The target is a plasmid stabilization protein from an unclassified member of the Opitutaceae, possibly just one domain of it: MVAELDFKVGLTEEAIADLAGIVKFIARTSPDMASHVGARLLAVADSLAHLPHRGSPVKARKDMRKVFCWSYALYYRIRTAERLVEVLRIWDTRRNPDELILPRK

The starting binder is a 123-residue nanobody: QVQLQESGGGLVQAGDSLRLSCAASGRTIGIIGMGWFRQAPGKEREFVAASSLDTYYADSVKGRFTISRNNAKNTVYLQMNSLKPEDTAVYYCVAGFFVGDVEFVLRNDLVYWGQGTQVTVSS

Computed backbone of the complex, before any changes:
């Protein structure tokens, strides 16, 4: 089956920083686990090229969705006209949710 | 977004040493790994060494080459000892979001490449 409406998936600077921070934090105790987590998070992000509307709604932000990978939430928005899924944040849900800042637009 | 500036290439004799440097500038926040590939004329680009969460070497250079980094300067170095004519190649710096020996470069747009520096080892 050929996917009819493939999107490109991009990460914002903030999402890249989140991902790097997660990998660096885990690596302090387990470089192998850090490598595994980083690869998995990117794979989940890339999977949003297909069926990006499957993600959960984000409360009070109807322009956004989220998907989960273990304890991490990937927040993204779908720019349909550009055929782009934009990953905005990669957030450890065990952290204080008040610290999460989502971009406008 | 990230610019890589390589230096240290040149012409040397077999048995000599050479030290390559590569400095990254620009939006460096996503740089996890830095490393080196090389490409000899008529051959495919091949992995040489990487410094990411640990250090990794191609079998052909283990014991002869040493990779190191200065993270404060976003700079990676390749100390090449006991050079052989087989080491003759263009050496490319690579930097960005990758872990391990670059087997885990999952996204081109998160990885940046230098323009290369020539290393020629004569017998």
């Amino acid at each position: 089956m050929v996917a009819e409406l493939d999107f490109k998936v991009g990460l914002t600077e903030e999402a890249i920083a989140d991902l790097a921070g997660i990998v660096k934090f885990i690596a302090r105790t387990s470089p192998d686990m850090a490598s595994h987590v980083g690869a998995r998070l990117l794979a989940v992000a890339d999977s949003l090229a297909h069926l990006p509307h499957r993600g959960s709604p984000v409360k009070a932000r109807k322009d956004m969705r989220k998907v989960f990978c273990w304890s991490y939430a990937l927040y993204y928005r779908i720019r349909t006209a550009e055929r782009l899924v934009e990953v905005l944040r990669i957030w450890d849900t065990r952290r204080n949710p008040d610290e999460l800042i989502l971009p406008r637009k | 977004q990230v610019q890589l500036q390589e230096s240290g290439g040149g012409l040397v004799q077999a048995g000599d040493s050479l030290r390559l440097s590569c400095a990254a500038s620009g939006r460096t926040i996503g740089i996890i790994g830095m490393g080196w590939f090389r490409q000899a004329p008529g051959k495919e680009r091949e992995f040489v060494a990487a410094s990411s969460l640990d250090t990794y070497y191609a079998d052909s250079v283990k014991g002869r080459f040493t990779i190191s980094r200065n993270n404060a300067k976003n700079t990676v170095y390749l100390q090449m000892n006991s050079l052989k004519p087989e080491d003759t190649a263009v050496y490319y710096c690579v930097a960005g979001f990758f872990v391990g020996d670059v087997e885990f470069v999952l996204r081109n747009d998160l990885v940046y490449w230098g323009q290369g520096t020539q290393v020629t080892v004569s017998s």

The site is a helical surface spanning target residues 13 to 42. Much of it is nonpolar, including Ile16, Leu19, Val23, Leu42 and several alanines, with charge supplied by Glu13, Glu14 and Lys24.

All three of the nanobody's binding loops reach the target (numbering is sequential, not an antibody scheme). In CDR1, Arg27 pairs with target Glu13, while Ile29 and Ile32 rest on the same helix. Leu53 of CDR2 sits by target Val23. CDR3 contributes the nonpolar Phe97, Val99, Leu106 and Leu110, along with Arg107.

Every structure and outcome here is a computed prediction, and none has been measured. Each variant is built on and compared with the baseline, the best design up to that point.

## Variant 1

G30P/L106F scores below the starting design. In CDR1, Gly30 only grazes target Ile16, while CDR3's Leu106 lies against target Ala39 and Leu42. Proline restricts the backbone and phenylalanine needs more room, so either could disturb the fit. The variant has no reliable pose to check this against.

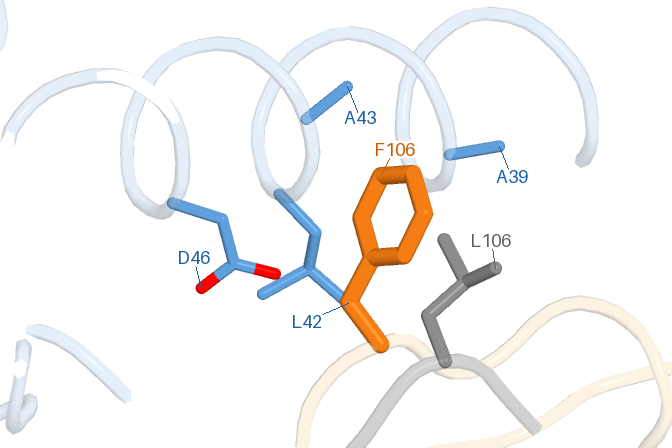
L106F overlaid on the baseline pose near Ala39 and Leu42, with the old side chain gray, the new one orange and target residues blue. Dashes in these pictures mark polar contacts in a single prediction; the description keeps to bonds found in a majority of the models.

## Variant 2

With R107I/L110V, predicted affinity decreases. Binder Arg107 forms a salt bridge with target Asp46 and a hydrogen bond to the Val9 backbone, and an isoleucine side chain can make neither. Valine also shortens the CDR3 side chain touching target Ile16 and Leu42. The resulting pose is too uncertain to show which change matters.

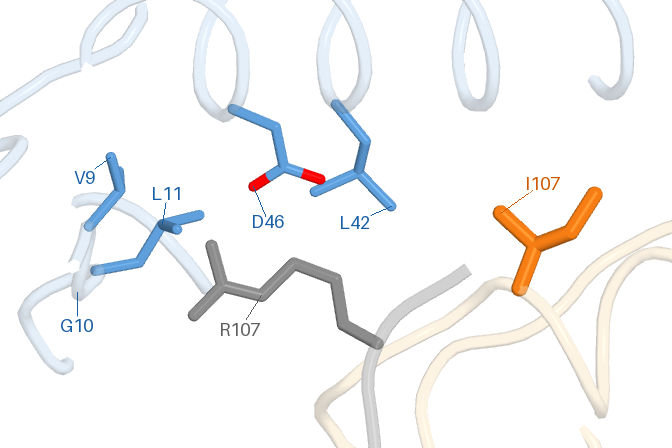
R107I overlaid on the baseline pose beside target Val9, Leu42 and Asp46.

## Variant 3

Predicted affinity is lower for F104P/L110S. Both positions are in CDR3, where Phe104 just brushes target Ser35 and Leu110 meets Ile16 and Leu42. Serine offers those nonpolar residues little surface, and proline may reshape the loop, but no dependable pose emerges.

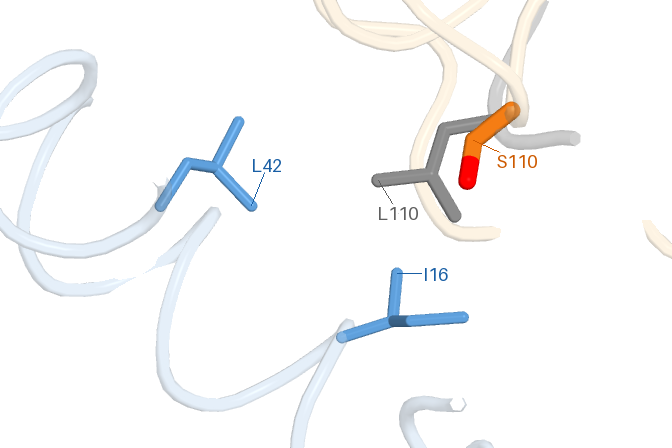
L110S overlaid on the baseline pose next to target Ile16 and Leu42.

## Variant 4

F104H/L106I also scores below the baseline. Histidine puts a more polar ring near target Ser35, and isoleucine moves the branch point of the side chain facing Ala39 and Leu42. These are modest changes, and with the binder's placement uncertain, the contacts do not explain the loss.

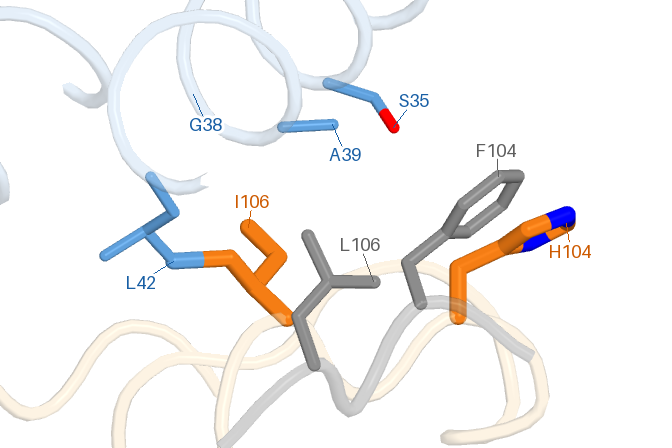
L106I and F104H with target Ser35, Gly38, Ala39 and Leu42.

## Variant 5

F97V/V99Y/R107Y lowers predicted affinity. Binder Phe97 spans target Leu19, Val23 and Leu42, a patch that valine is probably too small to cover. Meanwhile, a large ring replaces Val99 beside target Ser35, and position 107 loses the charge that paired with Asp46. The model cannot place this variant confidently.

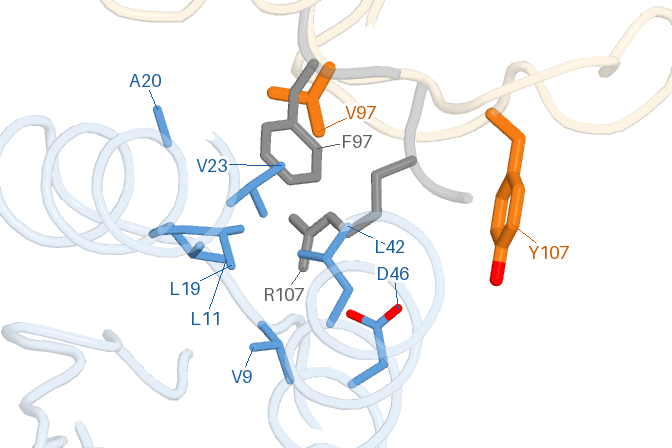
R107Y and F97V overlaid on the baseline pose, with target Leu19, Val23, Leu42 and Asp46.

## Variant 6

I29E/V99M/L110R scores far above the baseline. Where binder Val99 touched only target Ser35, Met99 reaches Val23, Ser35, Gly38 and Ala39. A long, flexible, nonpolar side chain plausibly suits this surface, where small residues leave room against the helix.

In CDR1, position 29 trades its contact with target Ala17 for a backbone hydrogen bond to Lys24. Arg110 only skims target Leu11, Glu13 and Ile16, and binder Leu106 lets go of Ala39 and Leu42, so the gain comes despite lost CDR3 packing. Met99 is an appealing explanation, but its share cannot be separated out. All three replacements enter the baseline.

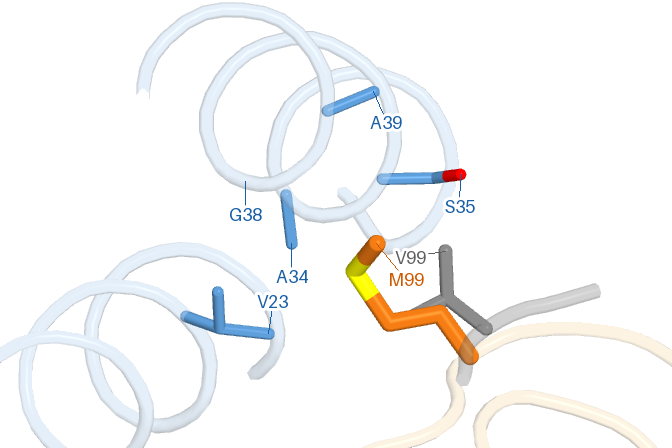
V99M among target Val23, Ala34, Ser35, Gly38 and Ala39.

## Variant 7

Predicted affinity decreases sharply with R110P/Y112L. Neither CDR3 residue has much direct contact: Arg110 is peripheral, and Tyr112 lightly touches target Glu13. No reliable pose is found, and contacts this faint hardly account for the drop. Proline may instead distort the loop.

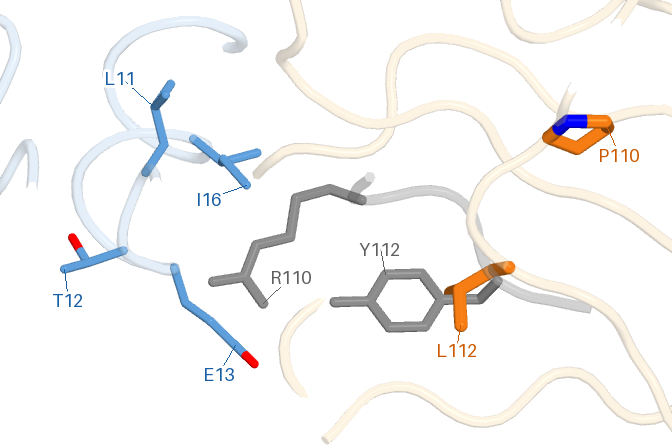
R110P and Y112L overlaid on the baseline pose near target Leu11, Glu13 and Ile16.

## Variant 8

G30I/F97R/Y112K scores far below the baseline. Binder Phe97 now covers target Ala20 as well as Leu19, Val23 and Leu42, and arginine would bring a charge into that nonpolar patch. Isoleucine adds bulk where Gly30 passes target Ile16, Ala17 and Ala20, and lysine alters the light contact with Glu13. The pose is unresolved, so any of them could contribute.

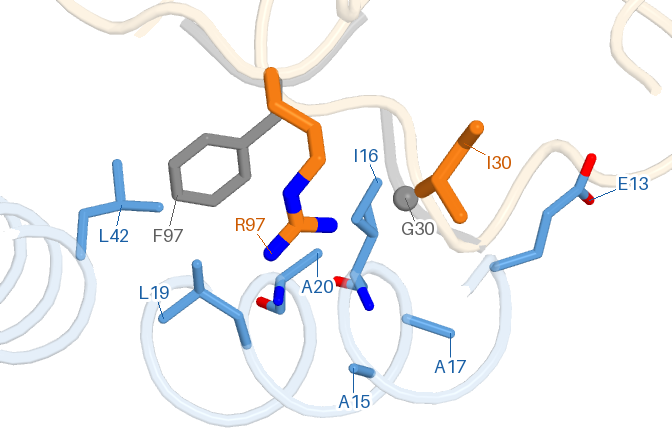
F97R and G30I overlaid on the baseline pose, with target Ile16, Ala17, Leu19, Ala20 and Leu42.

## Variant 9

For G30W/M99G, predicted affinity is much lower. The largest side chain goes where CDR1 runs near target Ala17 and Ala20, while CDR3 loses the methionine lying across Val23, Gly38 and Ala39. Crowding in one place and a gap in the other is a reasonable guess, though there is no trustworthy pose.

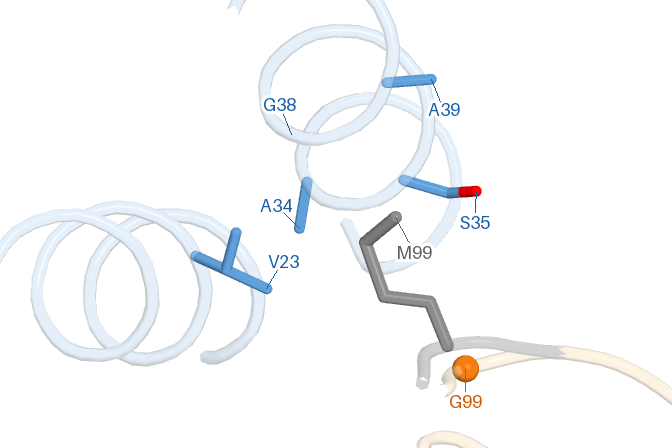
M99G overlaid on the baseline pose by target Val23, Ser35, Gly38 and Ala39.

## Variant 10

R27N/M99K/R110T brings a large decrease in predicted affinity. Binder Arg27 forms salt bridges with target Glu13 and Glu14, which neutral asparagine cannot do. Lysine has roughly methionine's reach but carries a charge onto the uncharged surface around target Gly38. Threonine shortens the peripheral Arg110. How this variant would dock remains unclear.

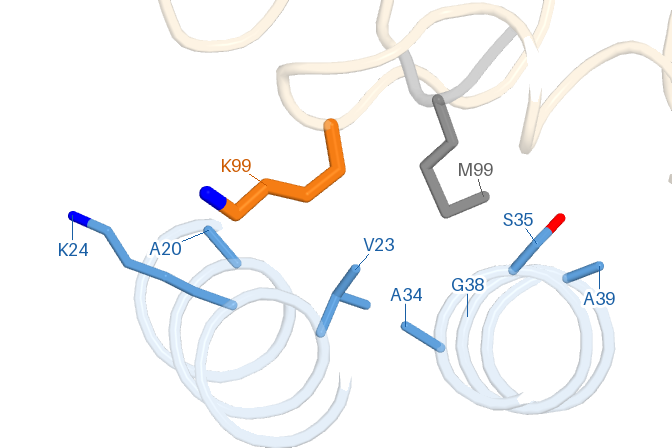
M99K with target Val23, Lys24, Ser35, Gly38 and Ala39.

## Variant 11

With I32L/F104Q, predicted affinity increases. In CDR1, Leu32 keeps isoleucine's contacts with target Val23 and Lys24 but no longer touches Ala20. CDR3 position 104 has no persistent target contact as either phenylalanine or glutamine.

The contacts alone do not explain the gain. Leucine may sit more comfortably against the helix, or glutamine may better suit a position away from the target. Both replacements are kept, and in this new baseline binder Arg110 rests against target Leu42.

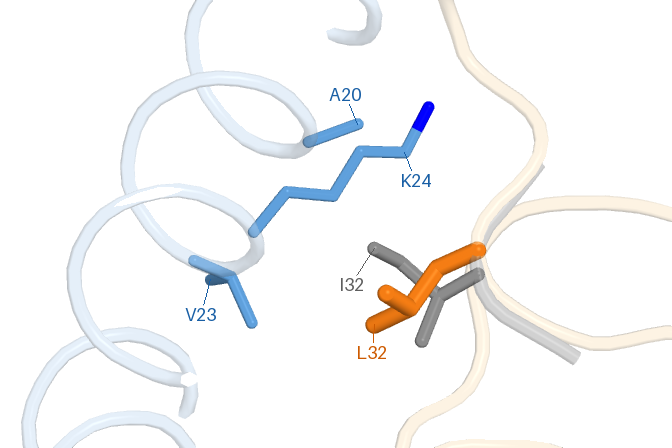
I32L beside target Ala20, Val23 and Lys24.

## Variant 12

I31V/F97Y/R110S scores well below the baseline, by a large margin. Binder Val31 retains the backbone hydrogen bond to target Lys24, and Tyr97 touches the same residues as phenylalanine. Position 110 moves from target Leu42 to Ile16. Binder Arg107 even gains contact with Leu42 and a salt bridge to Asp46, and binder Asp109 hydrogen-bonds to the target's Leu11 backbone.

Added contacts evidently do not guarantee a better prediction. Tyrosine's hydroxyl may be costly in a nonpolar patch, though nothing here isolates it.

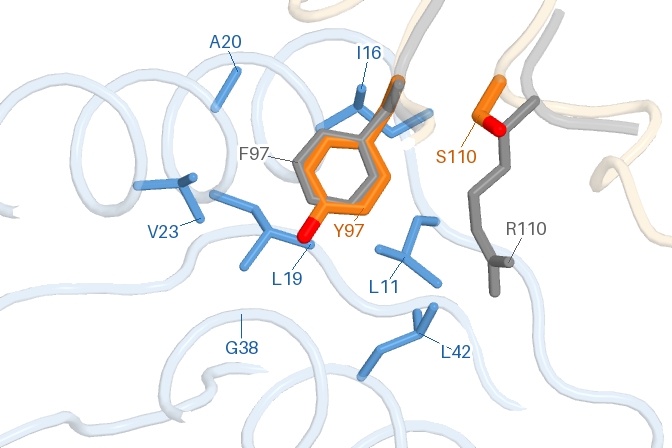
F97Y and R110S with target Ile16, Leu19, Ala20, Val23 and Leu42.

## Variant 13

Predicted affinity falls steeply for G30E/L53M. Glutamate introduces bulk and charge near target Ile16, Ala17 and Ala20. In CDR2, Leu53 fits against target Val23, Ala34 and Ser35, and methionine keeps its nonpolar character but changes its shape. Without a credible pose, the two effects cannot be told apart.

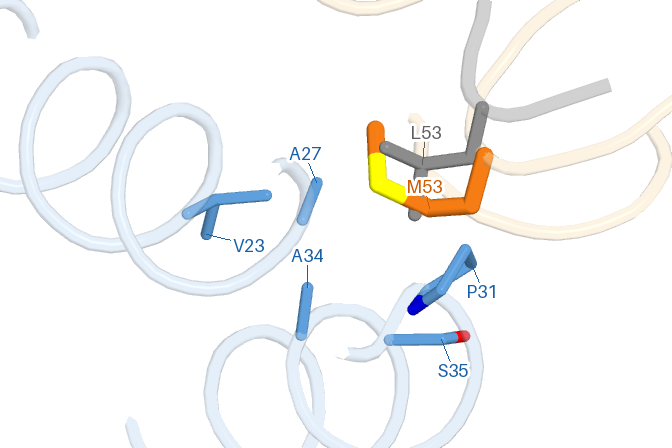
L53M with target Val23, Ala27, Pro31, Ala34 and Ser35.

## Variant 14

L32F/F97W scores far below the baseline. Both replacements enlarge binder side chains that already meet target Val23, one also touching Lys24 and the other Leu19, Ala20 and Leu42. The bigger rings may overfill this shared space, although the model settles on no clear arrangement.

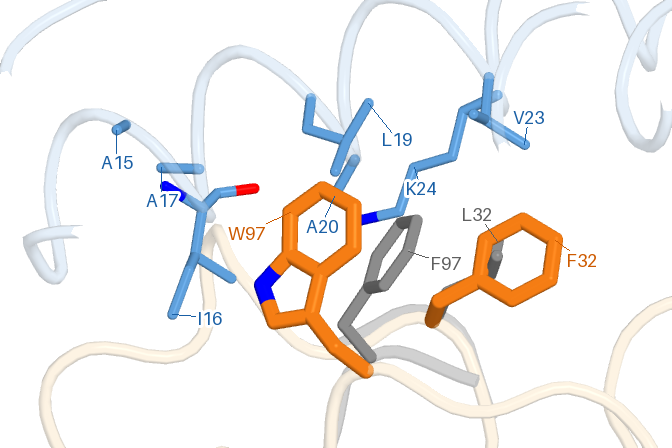
F97W and L32F overlaid on the baseline pose along target Leu19, Ala20, Val23 and Lys24.

## Variant 15

R27K/E29Q/F97V has much lower predicted affinity. Binder Lys27 preserves the salt bridge with target Glu13 but not arginine's packing against it, and Gln29 keeps the backbone hydrogen bond to Lys24. Val97 touches target Ile16 and Leu19, giving up Ala20, Val23 and Leu42.

Binder Leu32 picks up target Ala20, but Met99 loses Ser35 and Ala39. This suggests that the ring at 97 both covers its own patch and helps seat its neighbor, though the CDR1 replacements may share responsibility.

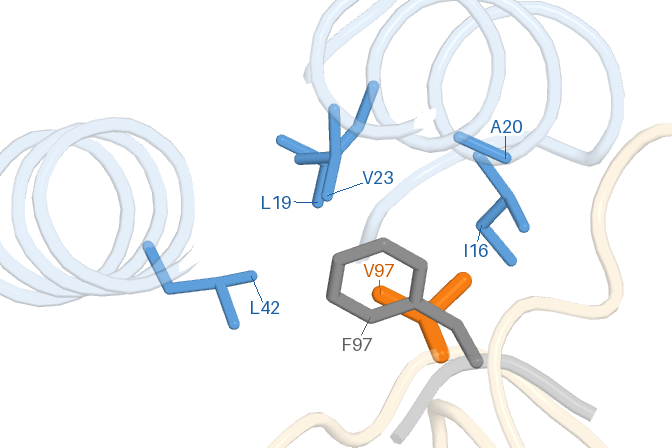
F97V with target Ile16, Leu19, Ala20, Val23 and Leu42.

## Variant 16

With L32W/F97I, predicted affinity again decreases greatly. Tryptophan adds considerable bulk by target Val23 and Lys24, while isoleucine removes the flat ring stretching from Leu19 to Leu42. Both are hydrophobic, so shape is the likelier problem, but the pose is too doubtful to confirm it.

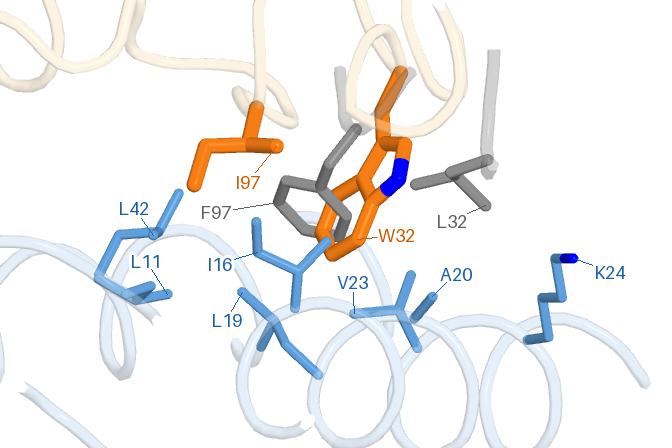
F97I and L32W with target Leu19, Ala20, Val23, Lys24 and Leu42.

## Variant 17

Predicted affinity is far lower with I31V/L53Y. Binder residue 31 bonds to target Lys24 through its backbone, which valine managed in variant 12. That casts some suspicion on tyrosine, which may be too large for Leu53's place by target Val23, Ala34 and Ser35. Still, both Val31 variants fare poorly, and this one lacks a reliable pose.

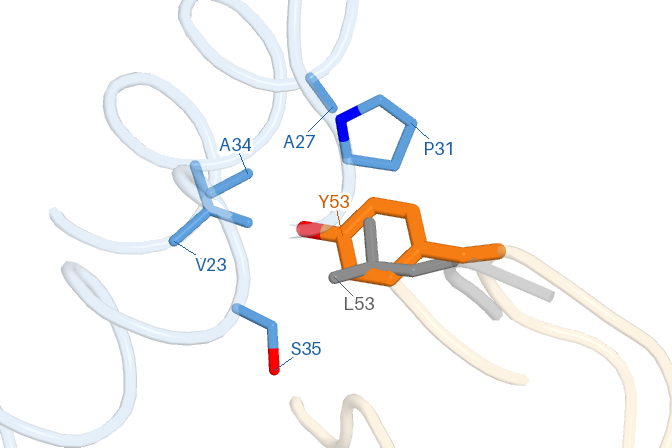
L53Y with target Val23, Ala27, Pro31, Ala34 and Ser35.

## Variant 18

E29I/G30I/M99V scores far below the baseline. It restores the starting residues at binder positions 29 and 99, where Glu29 bonds to target Lys24 and Met99 reaches Val23, Gly38 and Ala39. It also adds a branched side chain at Gly30. Undoing part of variant 6 could explain the drop, but so could crowding in CDR1, and the docking is uncertain.

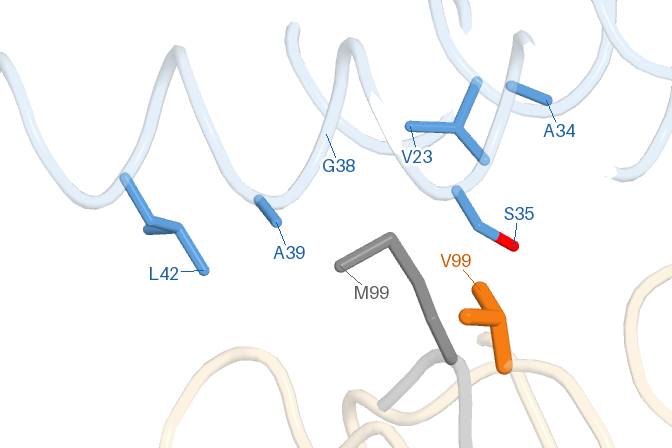
M99V near target Val23, Ser35, Gly38 and Ala39.

## Variant 19

G30Y/L32W/F97L causes a large fall in predicted affinity. Two bulky rings enter CDR1, which faces the target helix from Ile16 to Lys24, while leucine offers Leu19, Val23 and Leu42 less surface than phenylalanine. No convincing pose results, leaving crowding and lost coverage as possible causes.

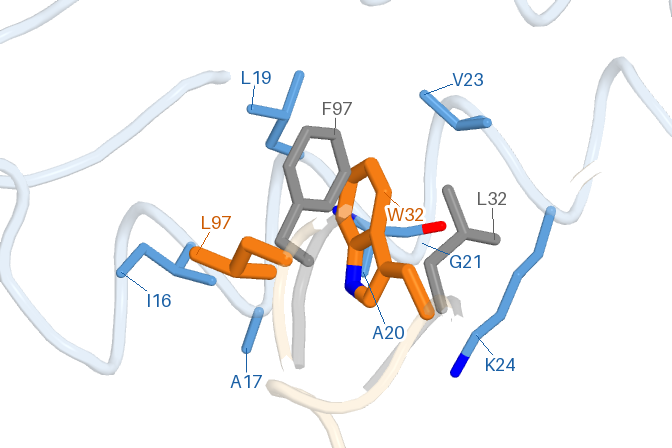
L32W and F97L overlaid on the baseline pose by target Leu19, Ala20, Val23 and Lys24.

## What the target wants

The best design is variant 11, which carries I29E/I32L/V99M/F104Q/L110R. It scores far above the start, with moderate confidence in its predicted interface.

Its sequence is: QVQLQESGGGLVQAGDSLRLSCAASGRTEGILGMGWFRQAPGKEREFVAASSLDTYYADSVKGRFTISRNNAKNTVYLQMNSLKPEDTAVYYCVAGFFMGDVEQVLRNDRVYWGQGTQVTVSS

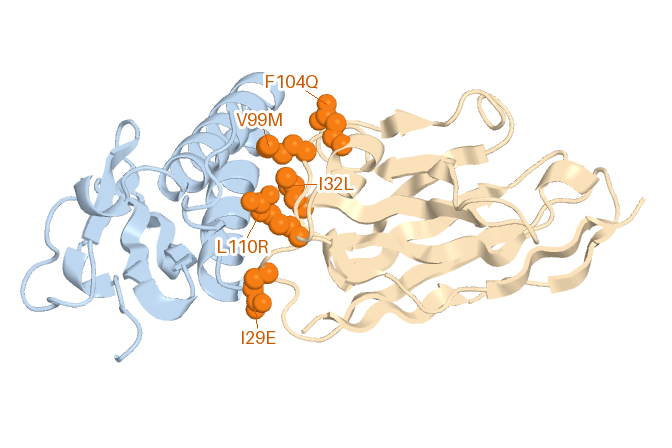
The final complex, with the target pale blue, the binder pale orange and side chains that differ from the start as orange spheres.

The predictions favor a nonpolar core around target Val23, which binder Leu32, Leu53, Phe97 and Met99 all touch. They prefer phenylalanine at 97, spanning target Leu19 to Leu42, and a long, uncharged side chain at 99 that reaches Gly38 and Ala39. Leucine suits 32 and 53.

Around that core, the favored design pairs binder Arg27 with target Glu13 and rests Arg110 on Leu42. Backbone hydrogen bonds link binder Glu29 and Ile31 to target Lys24, and binder Gln1 to Glu13. Position 104 makes no lasting contact and accommodates polar glutamine.

The predictions disfavor replacing Gly30 or Phe97, putting aromatic rings at 32 or 53, shortening or charging Met99, and adding proline to the loops. Every variant combines several replacements, so these are patterns across designs, and no single residue's effect is established.